The target is a zinc ribbon domain-containing protein from Paeniclostridium sordellii, and the sequence used here may be just one domain of it. The site is a stretch of beta strands and neighboring loops, and the binder set against it is a helical minibinder of 63 residues.

Target sequence: MSINCKNCKKTISEDSKFCFNCGVKIEKDVINENDEVLKFCDANMGFTKGQLYAYSDRIEFVSKKVIKKMYYYNLKKVKKSFGVIDLKTIEGENESFSVEDNVDEWINLLMIE

Starting binder: MSEDEAKMMVAEWAPIMLRSKDPEAVYRMFDERLKKMGVSKKDRKFISNALAATYFQLEAENN

The predicted pose of the binder on its target:
Amino acid sequence: MSINCKNCKKTISEDSKFCFNCGVKIEKDVINENDEVLKFCDANMGFTKGQLYAYSDRIEFVSKKVIKKMYYYNLKKVKKSFGVIDLKTIEGENESFSVEDNVDEWINLLMIE
Amino acid sequence: MSEDEAKMMVAEWAPIMLRSKDPEAVYRMFDERLKKMGVSKKDRKFISNALAATYFQLEAENN
């Protein structure tokens, strides 16, 4: 039996974990852990003060000005330099954060792939 | 030091850091300059981290 991808409408196998056409995760009987906060801390994105949250599939930087979501599957490079965590996405976007927490723990979380 | 003054210094120093043979040395000089200006340790850490973030953004734009 087949199902339609909710994102791109392509017909895919009901056993699919990811859509072969658009790459989104196919949700069915999986326990949704995406909203559980695994780790969080005070953080800065440049001069913007906020908080960094880690979820099972992404991190989010949350401030009064902006909410930035960064999904692990989109990350190409993660490195620590000059006291900041530097992230580059597959699409070429760059984001840098300083954390008020153990930087190595955050790096290890982001580099699990 | 005001936030506007800090932003101006970061904007001035980030390109210098980008073009330096030794970006770590420039980063330390920036911190020392803030210290001589009487900037607190907490504020120096915040501003220096903003310098690093700006430096990486410039690096990404110039590649």

The target's loops present Phe47 and Phe82. At the start, Ala6, Lys7 and Val10 of the binder's first helix lie against Phe47, as do Phe46 and Ala50 of its third helix. The binder's Met17, Glu24, Tyr27, Ala52, Tyr55 and Phe56 gather around the target's Phe82. The third helix also runs over the target's strands, meeting Val84, Asp86, Asn94 and Ser98, among others.

Every structure and binding effect described here is predicted by computation, and none has been measured in a laboratory. Each round swaps one or more binder residues in the best design so far and is compared with that design.

## Round 1: Tyr27His

Tyr27His, in the binder's second helix, leaves predicted binding about the same. Tyrosine rests against the target's Phe82 and donates a hydrogen bond to its backbone. Histidine keeps the packing but loses the bond, which suggests that the bond adds little and that a smaller ring can cover Phe82 adequately. The starting design stays in place.

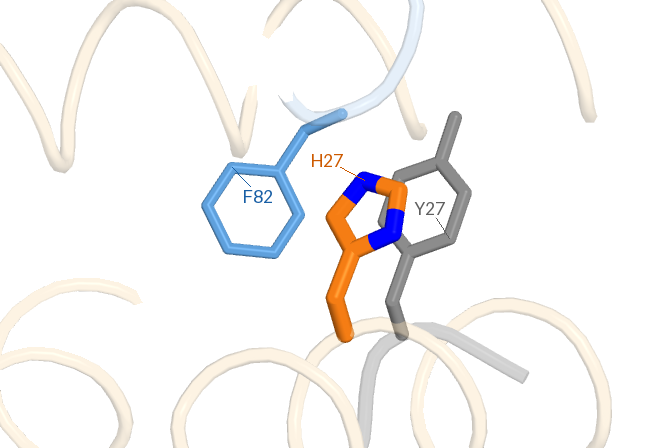
Tyr27His beside the target's Phe82, with the old side chain in gray, the new one in orange and the target in blue. Dashes in these pictures mark polar contacts in a single prediction; the description keeps to bonds found in a majority of the models.

## Round 2: Ala53Met

Ala53Met, in the third helix, is predicted to strengthen binding. Alanine only grazes the target's Gly46 and Ser96, whereas methionine settles against Met45, Gly46, Val84, Ser96 and Phe97. Its long, flexible side chain probably fills space that a methyl group leaves empty.

Elsewhere, the binder's Tyr27 loses its hydrogen bond to Phe82, and its Ala50 and Phe56 lose touch with the target's Gly46 and Lys79, respectively. The new packing appears to outweigh these losses, and Met53 is carried forward.

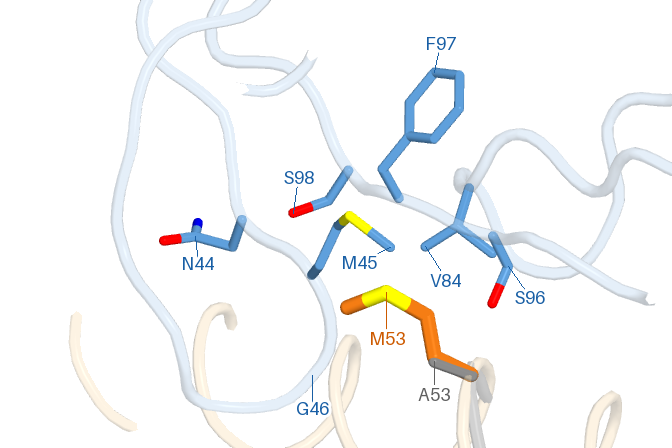
Ala53Met among the target's Asn44, Met45, Gly46, Val84, Ser96, Phe97 and Ser98.

## Round 3: Ala52Ile

With Ala52Ile, the design is expected to be a much weaker binder. Ala52, in the third helix, sits against the target's Phe82 and Val84. With isoleucine there, the complex can no longer be modelled with confidence, so there are no new contacts to read. A likely explanation is that alanine already fills the available room, and a bulky, branched side chain pushes the helix away. Ala52 stays.

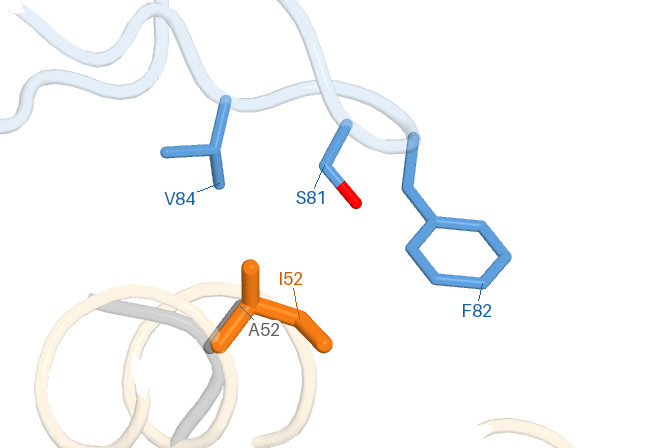
Ala52Ile next to the target's Ser81, Phe82 and Val84.

## Round 4: Lys7Leu and Tyr27Met

Lys7Leu and Tyr27Met together are computed to be strongly unfavorable. Beforehand, the binder's Lys7 lies against the target's Phe47, and its Tyr27 against Phe82. Afterward, no reliable binding arrangement emerges. Leucine and methionine are both reasonable partners for an aromatic ring in principle, but this round disturbs the contacts with both phenylalanines at once and cannot tell us which swap is responsible. Neither is kept.

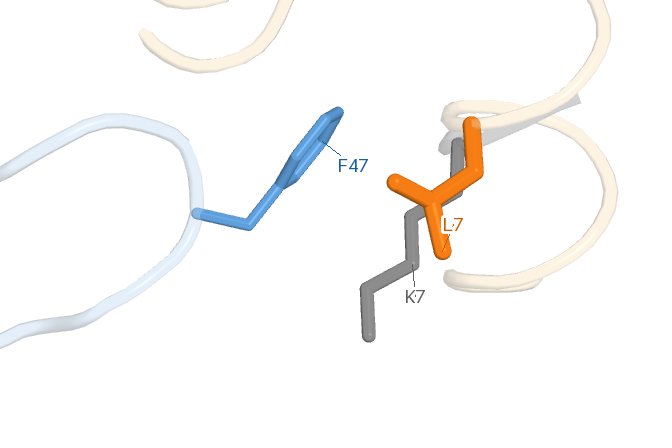
Lys7Leu, one of this round's swaps, beside the target's Phe47.

## Round 5: Asn49Asp

Predicted binding is stronger with Asn49Asp. This position in the binder's third helix touches the target's Val84 and Ser98 both before and after the swap, so the contacts alone do not explain the gain. Aspartate has nearly the same shape as asparagine but carries a negative charge. It may suit the nearby serine hydroxyl better, or interact favorably with the binder's own Lys45, a helical turn away. Asp49 joins Met53 in the best design so far.

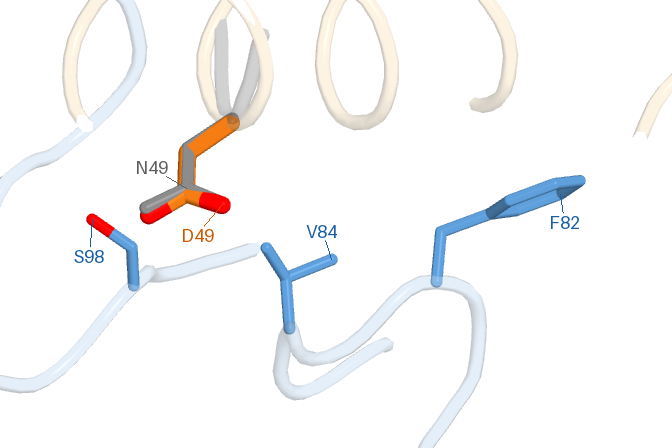
Asn49Asp with the target's Phe82, Val84 and Ser98.

## Round 6: Lys7Val and Met53Leu

The pair Lys7Val and Met53Leu is far inferior by the score. Valine still touches the target's Phe47, as lysine does. Leucine retains methionine's contacts with the target's Met45, Gly46, Val84, Ser96 and Phe97, but not the one with Asn44, which methionine reaches in the best design so far.

So modest a change in contacts hardly accounts for so large a drop. Branched leucine may fit less comfortably than methionine, or valine, which is poorly suited to helices, may unsettle the first helix. The two effects cannot be separated, and both swaps are dropped.

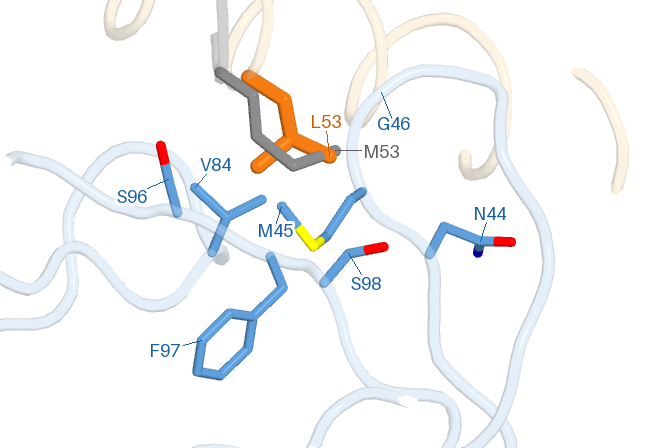
Met53Leu, one of this round's swaps, with the target's Asn44, Met45, Gly46, Val84, Ser96, Phe97 and Ser98.

## Round 7: Gln57Ser and Ala60Thr

Gln57Ser with Ala60Thr is computed to be roughly neutral. Both positions lie toward the end of the third helix, near the target's Asn94. Serine only brushes that residue, as glutamine does, and threonine rests on it as alanine does. The binder's Ala52 also slips out of contact with the target's Val84. This edge of the interface seems to accept small polar side chains without rewarding them, and the swaps are not adopted.

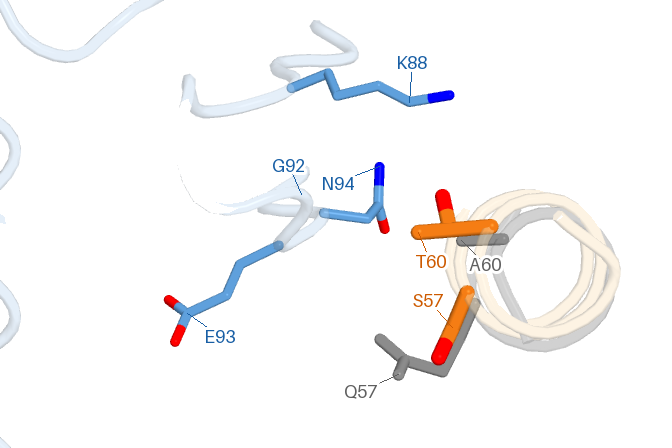
Gln57Ser and Ala60Thr near the target's Lys88, Gly92, Glu93 and Asn94.

## Round 8: Met53Arg and Gln57Asn

Met53Arg combined with Gln57Asn is predicted to weaken binding sharply. Met53 is closely surrounded by the target, while Gln57 scarcely reaches Asn94, and after the swaps the binder has no dependable placement. Arginine is the more plausible cause, since it would put a large charged group in a sheltered spot with no obvious partner. That remains an inference, because position 57 changes too. Both swaps are discarded.

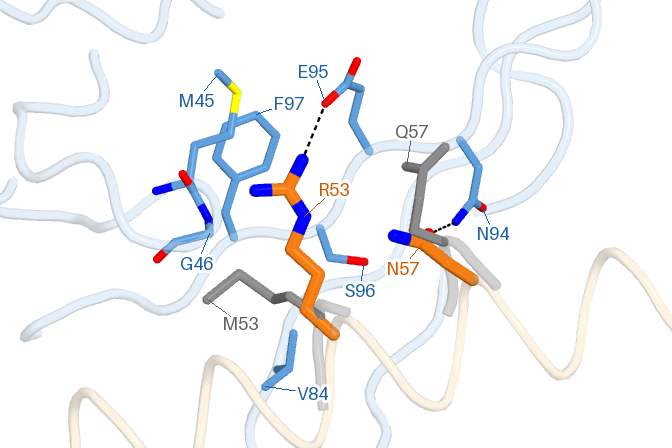
Met53Arg and Gln57Asn with the target's Met45, Gly46, Val84, Asn94, Glu95, Ser96 and Phe97.

## Round 9: Tyr27Gln

Tyr27Gln gives a design that is expected to be a weaker binder. Glutamine still meets the target's Phe82, and the binder's Pro23 now touches that residue as well. The contacts therefore show no obvious loss, but a flexible polar amide may be a poorer cover for a phenyl group than the ring of tyrosine or histidine. Tyr27 is retained.

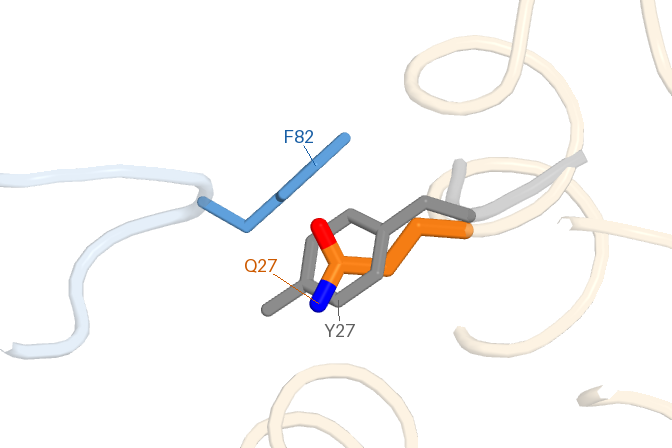
Tyr27Gln beside the target's Phe82.

## Round 10: Met53Ser

Predicted binding is much weaker with Met53Ser. Methionine spans the target's Asn44, Met45, Gly46, Val84, Ser96 and Phe97, while serine only skims Gly46, Val84 and Ser96. A new hydrogen bond from the binder's Lys45 to the target's Ser98 does not make up the difference. This single swap mirrors round 2 and supports the view that position 53 needs enough reach to fill its space. Met53 stays.

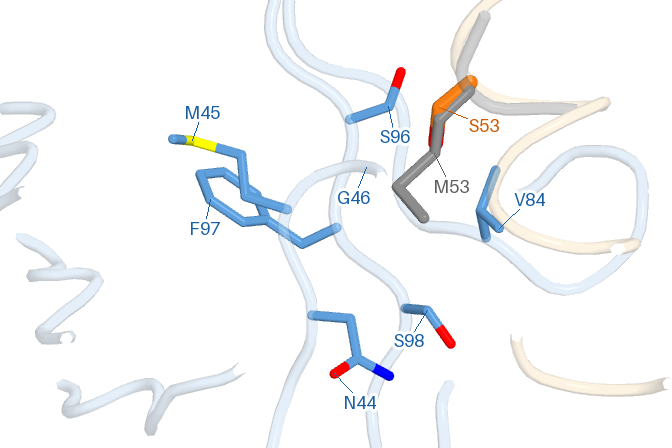
Met53Ser amid the target's Asn44, Met45, Gly46, Val84, Ser96, Phe97 and Ser98.

## Round 11: Lys7Gln

Lys7Gln makes no appreciable difference to predicted binding. Glutamine lies against the target's Phe47 just as lysine does, so the positive charge appears dispensable. Both side chains have an unbranched stem and a polar tip, and the stem may be what the ring needs. The best design so far keeps Lys7.

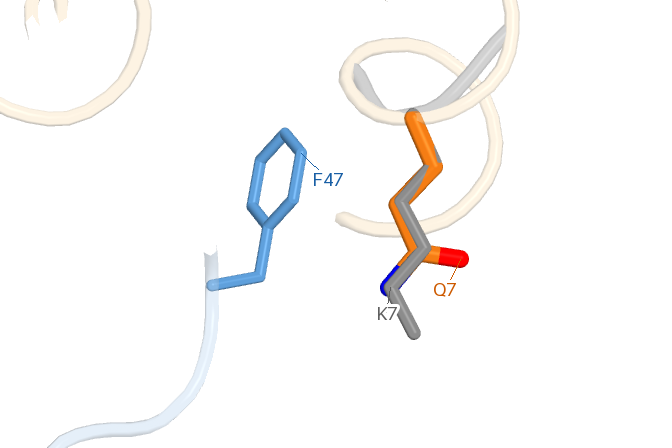
Lys7Gln beside the target's Phe47.

## Round 12: Tyr27Met

On its own, Tyr27Met is about level by the score. Methionine takes over the packing against the target's Phe82. The binder's Pro23 gains contact with that ring, while its Ala52 loses contact with Val84. A nonpolar chain can apparently stand in for a ring here, though the swap is not carried forward.

This casts suspicion on Lys7Leu, or on the combination, for the drop in round 4. The comparison is imperfect, since that design lacked Asp49.

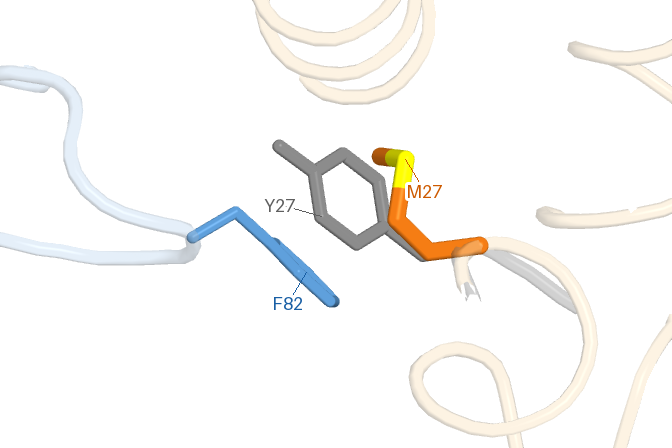
Tyr27Met against the target's Phe82.

## Round 13: Tyr27His and Phe56Leu

Tyr27His together with Phe56Leu is predicted to strengthen binding greatly. Histidine keeps tyrosine's contact with the target's Phe82. In the third helix, leucine keeps phenylalanine's contacts with the target's Ser81, Phe82 and Asp86, but gives up Val84. Elsewhere, the binder's Pro23 comes against Phe82, and its Lys45 forms hydrogen bonds to the target's Ser98 and the backbone of Val99.

Smaller side chains may let the binder seat more closely along the strands. Tyr27His was neutral in round 1, which points toward Phe56Leu, but the surrounding design has changed and leucine is not tested alone. The gain belongs to the pair, and both are carried forward.

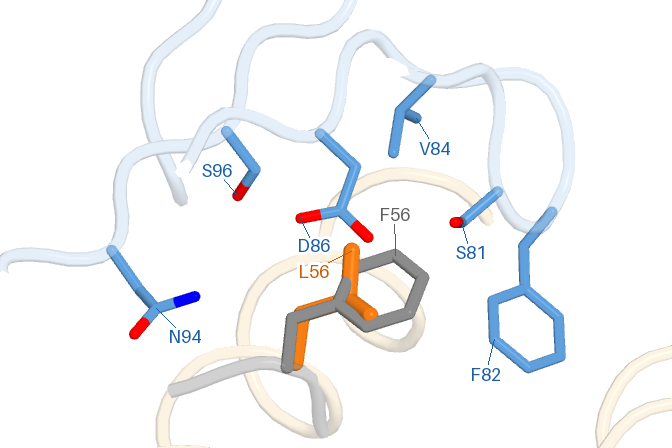
Phe56Leu, one of this round's swaps, with the target's Ser81, Phe82, Val84, Asp86, Asn94 and Ser96.

## Round 14: Lys45Tyr

Lys45Tyr is computed to be unfavorable. The binder's lysine reaches from the third helix to hydrogen-bond with the target's Ser98 and the backbone of Val99, whereas tyrosine makes no lasting contact with the target. A hydrogen bond between the binder's Asp49 and Ser98, present in the best design so far, disappears as well. Lysine and aspartate thus seem to work as a small polar network that a stiff aromatic side chain cannot sustain. Lys45 is kept.

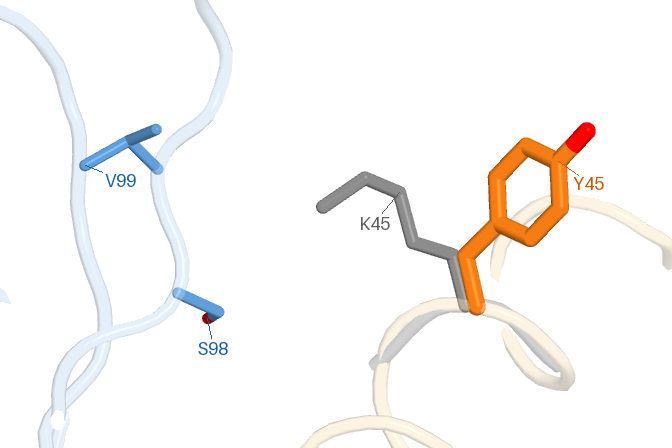
Lys45Tyr near the target's Ser98 and Val99.

## Round 15: Asp4Phe

With Asp4Phe, predicted binding is essentially unchanged. Position 4 lies near the beginning of the binder's first helix, and neither side chain engages the target consistently. A large hydrophobic group offers little when it has nothing to pack against, and exposing one can reduce solubility. Asp4 remains.

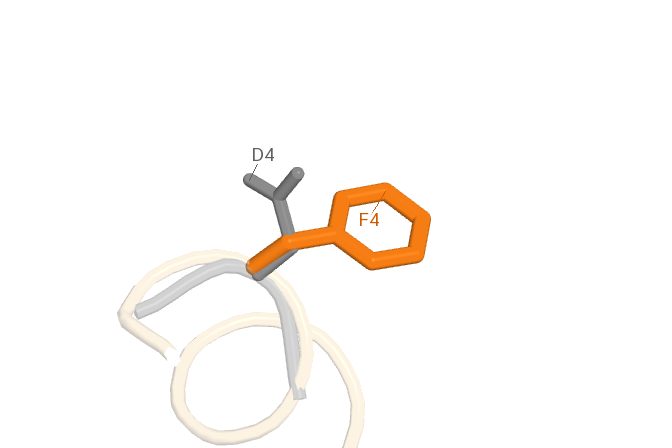
Asp4Phe, with no target residue close enough to be drawn.

## Round 16: Met53His

Met53His is expected to bind about as well as the best design so far. Methionine packs across the target's Asn44, Met45, Gly46, Val84, Ser96, Phe97 and Ser98. Histidine packs only against Met45 and Gly46, but it hydrogen-bonds to both the side chain and the backbone of Ser96, and the binder's Ala50 regains contact with Gly46. Well-placed polar bonds seem able to replace some of the packing, so this position need not be purely hydrophobic. With no clear gain, Met53 stays.

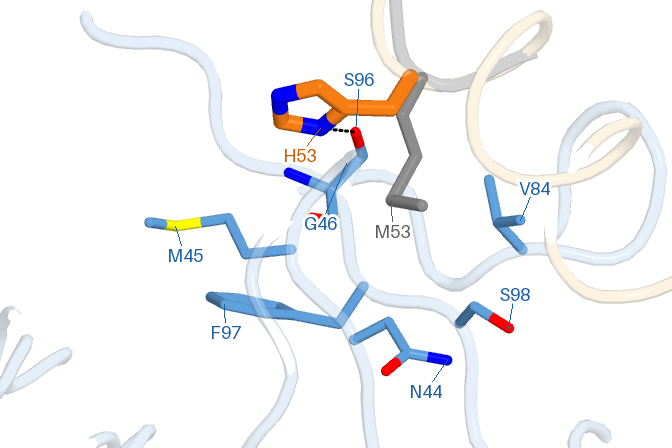
Met53His among the target's Asn44, Met45, Gly46, Val84, Ser96, Phe97 and Ser98.

## What this target wants

The best design overall comes from round 13 and carries Tyr27His, Asn49Asp, Ala53Met and Phe56Leu. Its interface is modelled with confidence, and it is expected to be a much stronger binder than the starting design.

Final binder: MSEDEAKMMVAEWAPIMLRSKDPEAVHRMFDERLKKMGVSKKDRKFISDALAMTYLQLEAENN

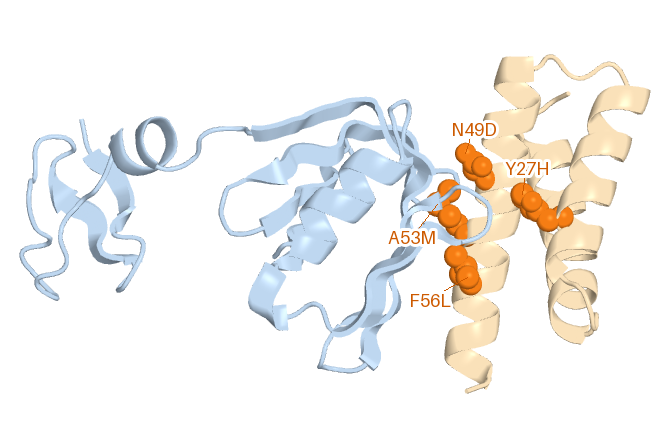
The whole final complex, with the target in pale blue, the binder in pale orange and the side chains that differ from the start as orange spheres.

The predictions favor a binder whose third helix fits closely along the target's strands. Binder position 53 wants a side chain that reaches into the space by the target's Met45, Gly46 and Ser96, either methionine for packing or histidine for hydrogen bonds. Position 52 favors a small alanine against the target's Phe82 and Val84. The binder's Lys45 and Asp49 supply the preferred polar partners for the target's Ser98, with the lysine also reaching the Val99 backbone.

Around the target's Phe82, the favored combination is His27 with Leu56, although tyrosine and methionine are also tolerated at binder position 27. Against the target's Phe47, lysine or glutamine serves at binder position 7. The swaps tried at positions 4, 57 and 60 bring no predicted gain.

The predictions argue against isoleucine at binder position 52, short side chains at 53, glutamine at 27 and tyrosine at 45. Leucine or valine at 7, leucine or arginine at 53 and asparagine at 57 also call for caution, though each fares poorly only as part of a pair and none is tested alone.